Tuning a nanobody against a RelE/ParE family toxin

The starting design was a 123-residue nanobody modelled against a type II toxin-antitoxin system RelE/ParE family toxin from Cytophagales, where it lay across a helix and a neighbouring strand. All structures and binding effects described here were computed, and none was measured.

Target sequence: MGEGKLYKIVIARPATIRYQEHVLSYLYDNFTFERASRIDENIIKTASTLSSKPARGRREKYLLGAEEDFRFILHKETRYFEIKIIYYIKEKESTVYVTDFFPTRMDPQRIIDNQ

Starting nanobody: EVQLVESGGGVVQPGGSLRLSCAASGFTFSKYIMYWYRQAAGIERELIASIGPGGSTDYVDSVKGRFTISRDNSENTMYLQMNSLRAEDTGLYYCASSRLEFDDDGGVLVIYWGQGTLVTVSS

The predicted pose of the binder on its target:
Amino acid sequence: MGEGKLYKIVIARPATIRYQEHVLSYLYDNFTFERASRIDENIIKTASTLSSKPARGRREKYLLGAEEDFRFILHKETRYFEIKIIYYIKEKESTVYVTDFFPTRMDPQRIIDNQ
Amino acid sequence: EVQLVESGGGVVQPGGSLRLSCAASGFTFSKYIMYWYRQAAGIERELIASIGPGGSTDYVDSVKGRFTISRDNSENTMYLQMNSLRAEDTGLYYCASSRLEFDDDGGVLVIYWGQGTLVTVSS
């Protein structure tokens, strides 16, 4: 039943805010326009892989005990720039809800605050 | 209406070559990341190659050096050149496209899929 199953990916409002206000801001402040655009594309490529096998992500320890079963996958661009893509799966809807694009160098309390 | 139509699949011997095409319509092809996925029998689809709007490419290790993804934005077409084919490359090959769209309430990672083209590598 789950073989070959594809999931819709919805980006929750806190994730869009984090991405637009923190992730993109950091990219364009710290890289050339061309490289920032490429890293933006690379993050989207990683998020797109959640359309299949989304249960592969590790459980997010800062959200254990939450109502949803939060997981993450990592996008590593450089030694100093890595993003947790935090999400949960609504299996009955065949949908992945992305709730954060979290730069791993930020204070992890902000993971809890963003949910 | 969005359409992605794959073509070029067929039967080929080990060591052979095949070129797949993905014709796109109904969206602004040049703004989308394009992908090739494959699905062997009994296995979930796996991403094998991607190409960004600016031509940046990426591949999974099992196809690096053998497969080449390319795109022609003027023809709204993506290609996969497959060389040195092996039995494990047999499967249904899908093109896909994605773009992250934002609105006031959140966003959607828009993903379009083709119906697939079959590649069989048999001795």

Residues are numbered sequentially along each chain, not by an antibody scheme. In CDR3, Gly107 and Leu109 paired backbone to backbone with target strand residues Ile11 and Ile9, while Leu100 rested against target Ile11 and Ile44. Ile33 of CDR1 lay on the target helix at Glu41, Ile44 and Lys45, and binder Tyr35 and Ser98 hydrogen-bonded to target Ser48. CDR2 met the same helix, and framework residues reached the target's loops. This design was the first lead, and each step mutated the current lead, the best design so far.

Step 1, G52S/V108I, was predicted to bind worse. Gly52 in CDR2 had grazed target Glu41 and Lys45, and Val108 in CDR3 had brushed target Ile9 and Ile11. Both mutations added bulk, but the variant could not be placed reliably, so neither could be singled out.

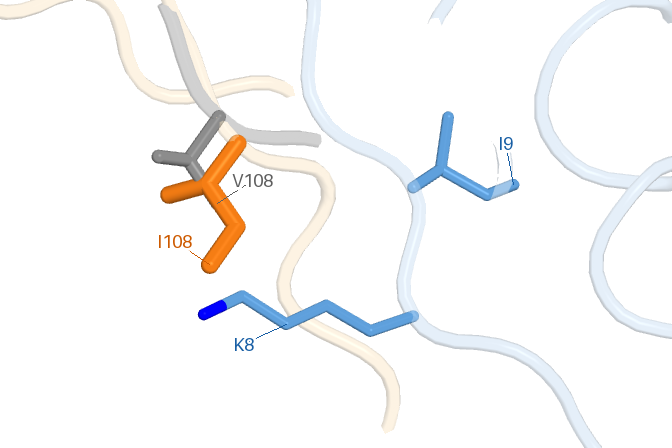
V108I beside target Lys8 and Ile9, with the old side chain gray, the new one orange and target residues blue. In every panel, a dashed line is a polar contact in that particular model; the discussion ignores those that don't recur across predictions.

Step 2, S98L/G106D, was disfavored by the calculation and gave no dependable pose. Within CDR3, leucine removed the hydroxyl suited to bonding with target Ser48, while aspartate put a charge where Gly106 had skimmed target Ile11, Ala12, Arg13 and Thr16. Losing the hydroxyl was one plausible cost.

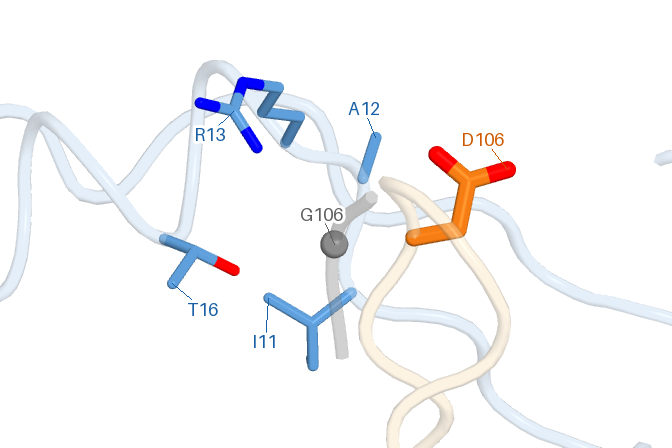
G106D near target Ile11, Ala12, Arg13 and Thr16.

In step 3, G106H/V108F was expected to hurt. Rings replaced two lightly engaged residues on either side of binder Gly107. They may have disturbed its pairing with the target strand, though the modelled complex was too uncertain to tell.

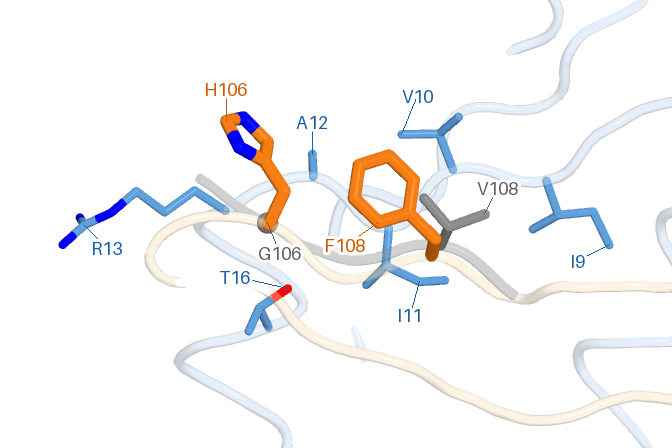
G106H and V108F with target Ile9 through Arg13 and Thr16.

Step 4 brought G52R/L109K, which was predicted to diminish binding. Binder Leu109 had nestled against target Ile9, Ala47 and Ser48, a largely nonpolar patch ill suited to lysine, and the new arginine risked repelling target Lys45. Without a trustworthy pose, both explanations remained inferences.

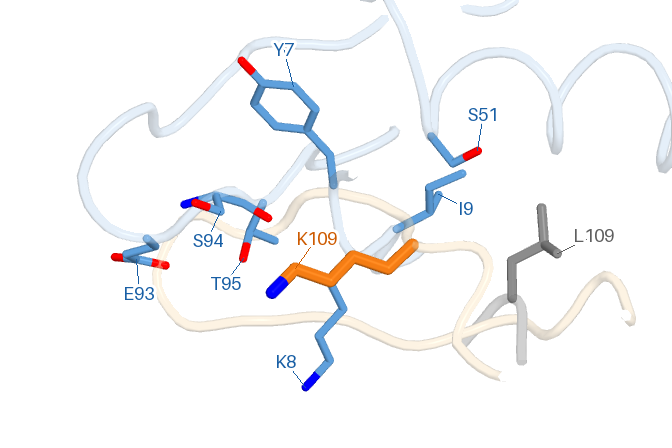
L109K overlaid on the earlier design's pose, with target residues including Tyr7, Lys8, Ile9 and Ser51.

The calculation disfavored step 5, S98G/I111L. Glycine removed the side chain that had bonded to target Ser48, and leucine reshaped a CDR3 residue lying loosely by target Ile9, Ser48 and Ser51. No clear placement emerged, and the starting design remained the lead.

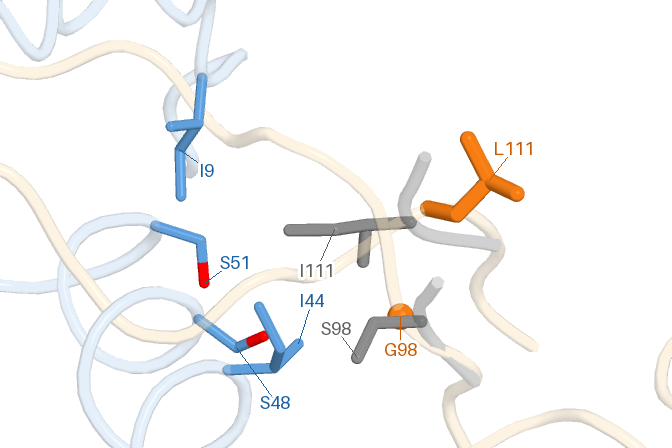
S98G and I111L overlaid on the earlier design's pose, near target Ile9, Ile44, Ser48 and Ser51.

Step 6, V108N/L109I, was predicted to boost binding greatly and became the current lead. Binder Ile109 kept the backbone bond to target Ile9 and the packing against Ile9, Ala47 and Ser48, and it also reached Ile11. Binder Asn108 stayed peripheral, while Ser50 in CDR2 gained a hydrogen bond to target Lys45. Isoleucine branches close to the backbone and favors extended strands, which may have suited this site, although the paired mutations could not be credited separately.

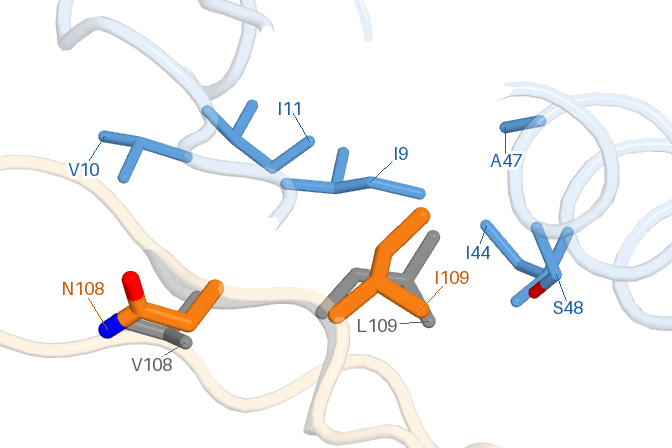
V108N and L109I with target Ile9, Val10, Ile11, Ile44, Ala47 and Ser48.

In step 7, L100F was predicted to be very harmful. Binder Leu100 had bridged target Ile11 on the strand and Ile44 on the helix, and the variant had no reliable pose. Phenylalanine is also hydrophobic, so the likely problem was fitting a larger, rigid ring into that space.

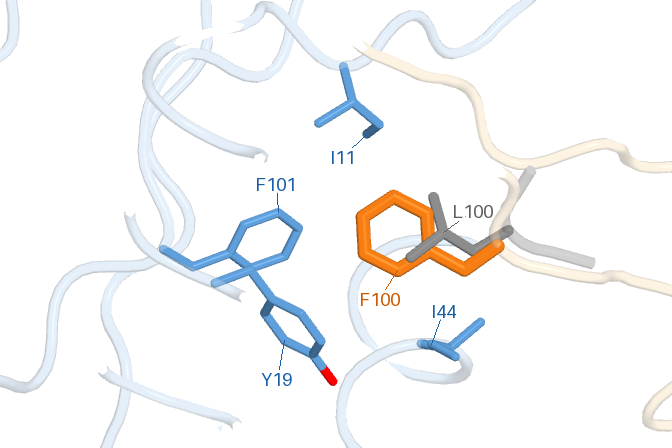
L100F among target Ile11, Tyr19, Ile44 and Phe101.

Step 8, P53T/N108I, was predicted to bind far better, and both mutations were carried forward. In CDR2, Pro53 had simply leaned on target Glu41. Threonine kept that contact and added hydrogen bonds through its backbone and side chain, using groups that proline lacks. Binder Ile108 only skimmed target Ile9, Val10 and Ile11, as asparagine had. The new bonds offered an attractive explanation, but isoleucine's preference for strands could also have contributed.

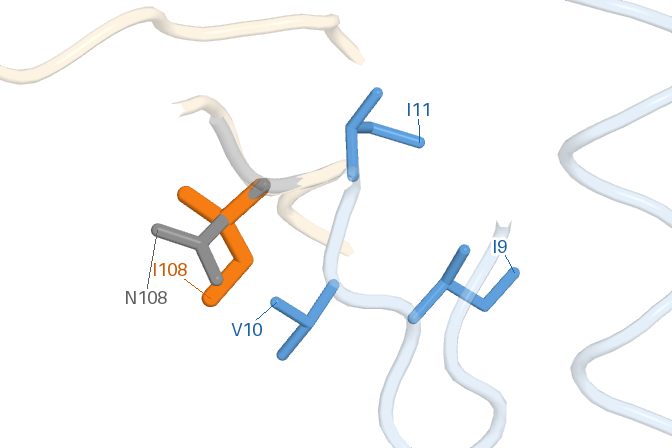
N108I alongside target Ile9, Val10 and Ile11.

Step 9, S98N, was strongly disfavored by the calculation and left the binding arrangement uncertain. Asparagine can form hydrogen bonds, but it is longer and bulkier than serine. The link to target Ser48 therefore seemed to need a small side chain as well as a polar one.

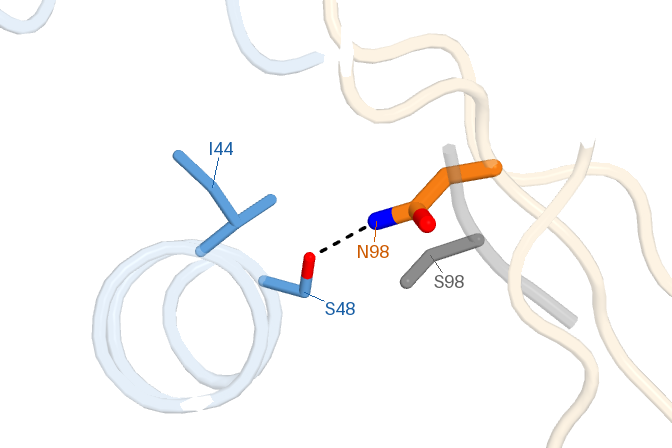
S98N near target Ile44 and Ser48.

T53S/G106Y, in step 10, was expected to hurt badly. Binder Ser53 retained the hydrogen bonds to target Glu41 but, lacking threonine's methyl group, lost the packing. Tyr106 made only glancing contact with the target. Elsewhere, binder Ile33, Tyr35 and Ile111 lost their respective contacts with target Ile44, Ser48 and Ile9, suggesting a wider shift in the interface.

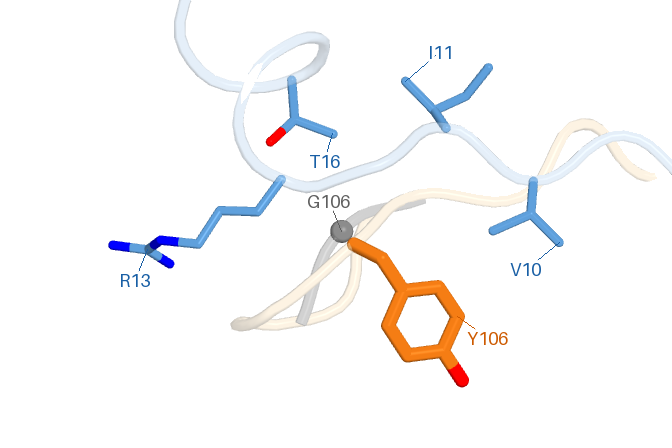
G106Y beside target Val10, Ile11, Arg13 and Thr16.

Step 11, G106Q, was predicted to be harmless but no improvement, and it was not kept. Glutamine settled against target Val10, whereas glycine had hardly engaged the target. This position could evidently accept a side chain, a reason for caution in blaming it for the earlier paired losses.

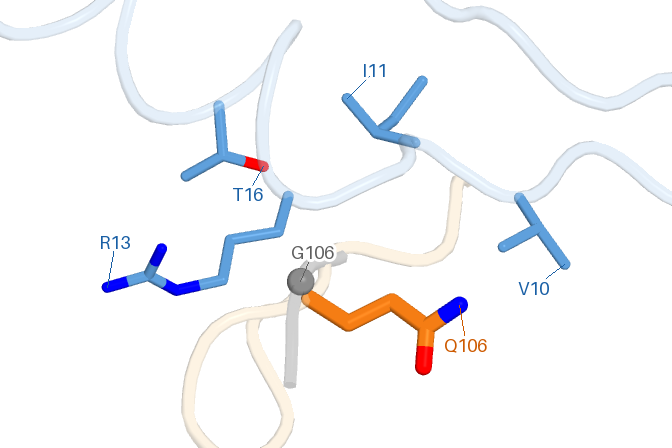
G106Q with target Val10, Ile11, Arg13 and Thr16.

In step 12, G107N left predicted binding about the same, so the current lead stood. Asparagine preserved the backbone pairing with target Ile11, packed against that residue and hydrogen-bonded to target Thr16. Binder Phe102 meanwhile lost its contact with Thr16, so the gains and the loss may have cancelled.

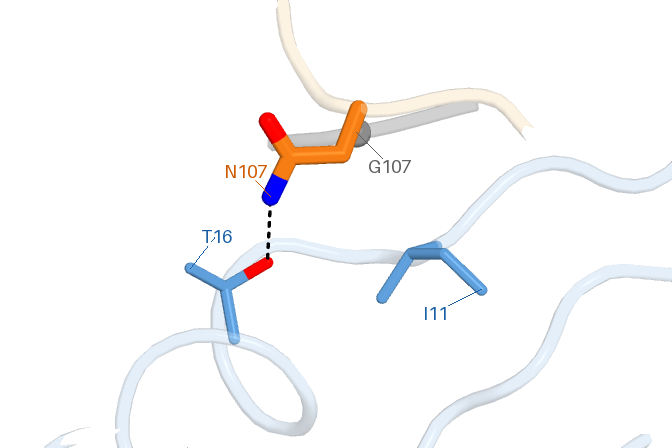
G107N next to target Ile11 and Thr16.

Step 13, F102N, was expected to help and became the current lead. Phe102 in CDR3 had rested on target Thr16 and Gln20, while asparagine only brushed Thr16. The contacts did not explain the gain. A polar residue may simply have suited this part of the loop better.

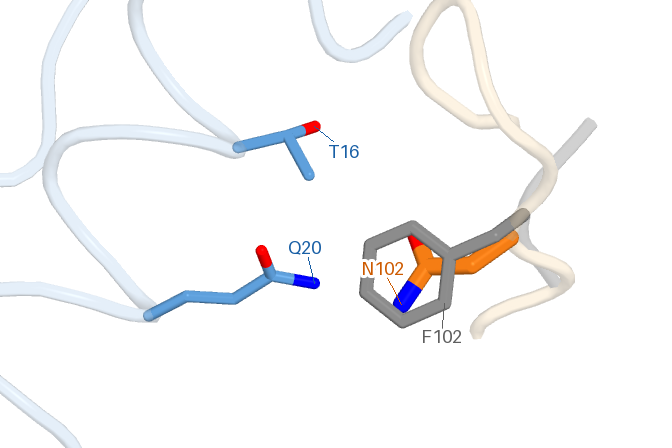
F102N near target Thr16 and Gln20.

Step 14, I33R, was predicted to diminish binding sharply. Binder Ile33 had covered target Glu41, Ile44 and Lys45, and arginine yielded no convincing pose. Despite the nearby glutamate, a long, positive side chain was probably a poor match for the nonpolar Ile44 and the like-charged Lys45.

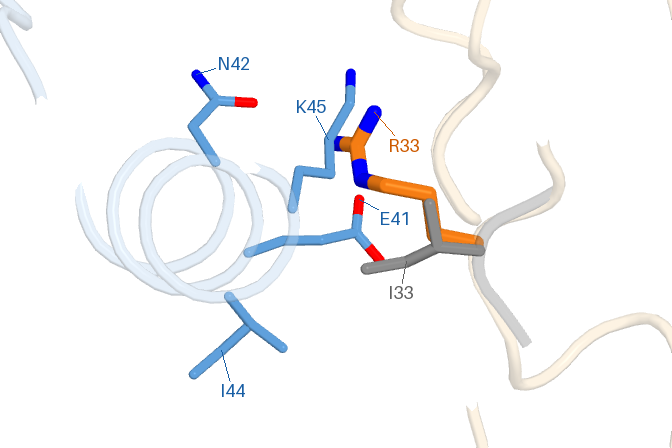
I33R overlaid on the earlier design's pose, with target Glu41, Asn42, Ile44 and Lys45.

With D58F/S98N, step 15 was predicted to bind far worse, and its placement was unresolved. Asp58 in CDR2 had only a slight contact with target Lys45, whereas binder Ser98 had bonded to target Ser48. S98N alone had already been strongly disfavored, so this said little about phenylalanine.

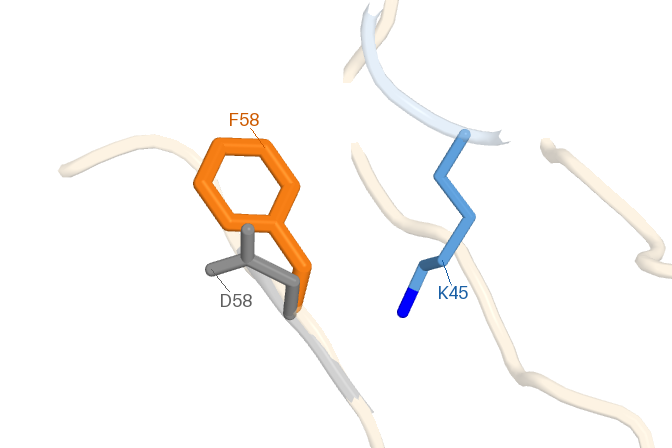
D58F overlaid on the earlier design's pose, beside target Lys45.

Step 16, T57V/D58E, was predicted to be roughly neutral and was not carried forward. Both original CDR2 residues had grazed target Lys45. Val57 made no lasting contact, while the longer Glu58 formed a salt bridge with that lysine. Framework Gln39 and Glu44 also gained packing against target Glu3 and Gly4, respectively. Surface salt bridges compete with water, which may explain the lack of benefit.

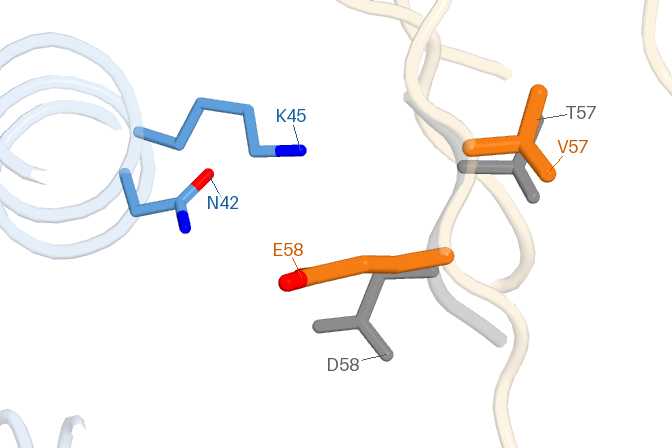
T57V and D58E near target Asn42 and Lys45.

In step 17, G54D/G106S was predicted to be very harmful. Gly54 in CDR2 had sat close to target Glu41, so aspartate may have brought charge repulsion or strained the loop. Serine seemed the less likely cause, since binder position 106 had tolerated glutamine, but there was no dependable structure to check.

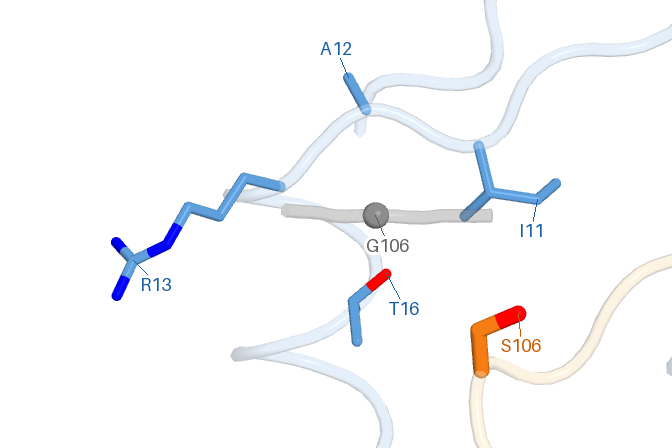
G106S overlaid on the earlier design's pose, with target Ile11, Ala12, Arg13 and Thr16.

Step 18, I33V, was heavily disfavored by the calculation. Valine still met target Glu41 and Lys45 but no longer reached Ile44, and binder Tyr35 lost its hydrogen bond to target Ser48. A side chain just one carbon smaller apparently changed how CDR1 sat on the helix.

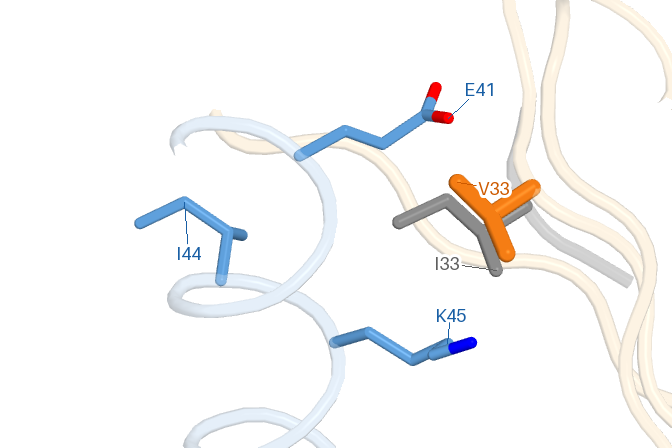
I33V against target Glu41, Ile44 and Lys45.

Step 19, Y35Q/D105E, was predicted to bind much worse. Binder Gln35 still bonded to target Ser48, and Glu105 in CDR3 stayed at the fringe of target Arg13, like the aspartate before it. However, binder Ser98 lost its bond to Ser48, and binder Thr53 and Ile111 lost their packing against target Glu41 and Ile9. The tyrosine ring may have braced the interface, though it was never changed alone.

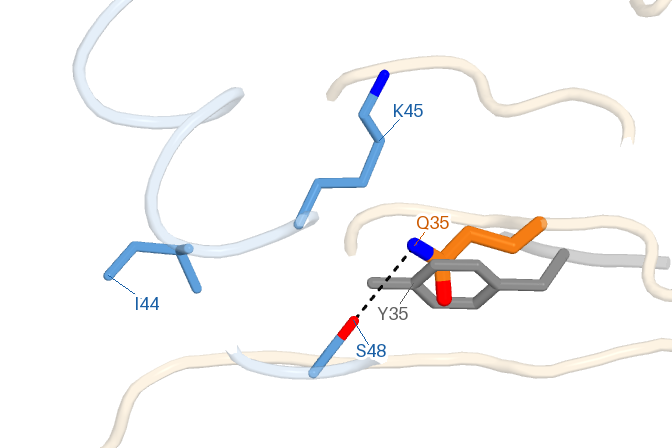
Y35Q with target Ile44, Lys45 and Ser48.

The best design overall came from step 13. It differed from the start by P53T/F102N/V108I/L109I, was predicted to bind far better, and had a confidently modelled interface.

Final nanobody: EVQLVESGGGVVQPGGSLRLSCAASGFTFSKYIMYWYRQAAGIERELIASIGTGGSTDYVDSVKGRFTISRDNSENTMYLQMNSLRAEDTGLYYCASSRLENDDDGGIIVIYWGQGTLVTVSS

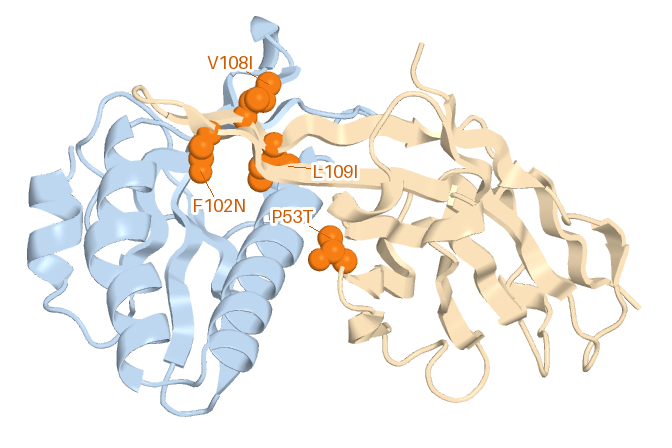
The whole final complex, with the target pale blue, the binder pale orange and side chains that differ from the start as orange spheres.

Against this target, the predictions favored a binder that paired with the strand and fitted closely over the helix. Along the strand, that meant backbone bonds from binder positions 107 and 109 to target Ile11 and Ile9, supported by aliphatic side chains: Ile109, Ile111 and, reaching toward the helix, Leu100. On the helix, it meant isoleucine at binder position 33 to reach target Ile44, Thr53 to bond with and pack against target Glu41, and the hydroxyls of Tyr35 and Ser98 directed at target Ser48. Binder Ser50 and Ser56 met target Lys45 and Arg38, and framework Arg45 and Trp113 covered target Leu6. At binder position 102, asparagine was preferred to phenylalanine.

The predictions argued most clearly against shortening binder Ile33 or making it arginine, putting a ring at 100, or enlarging Ser98. Paired mutations also cautioned against replacing binder Gly52, Gly54 or Tyr35, or placing a charge at 109. Extra contacts at binder positions 58, 106 and 107 brought no predicted benefit, so the calculations appeared to reward a precise fit at the centre of the interface more than additions around its edge.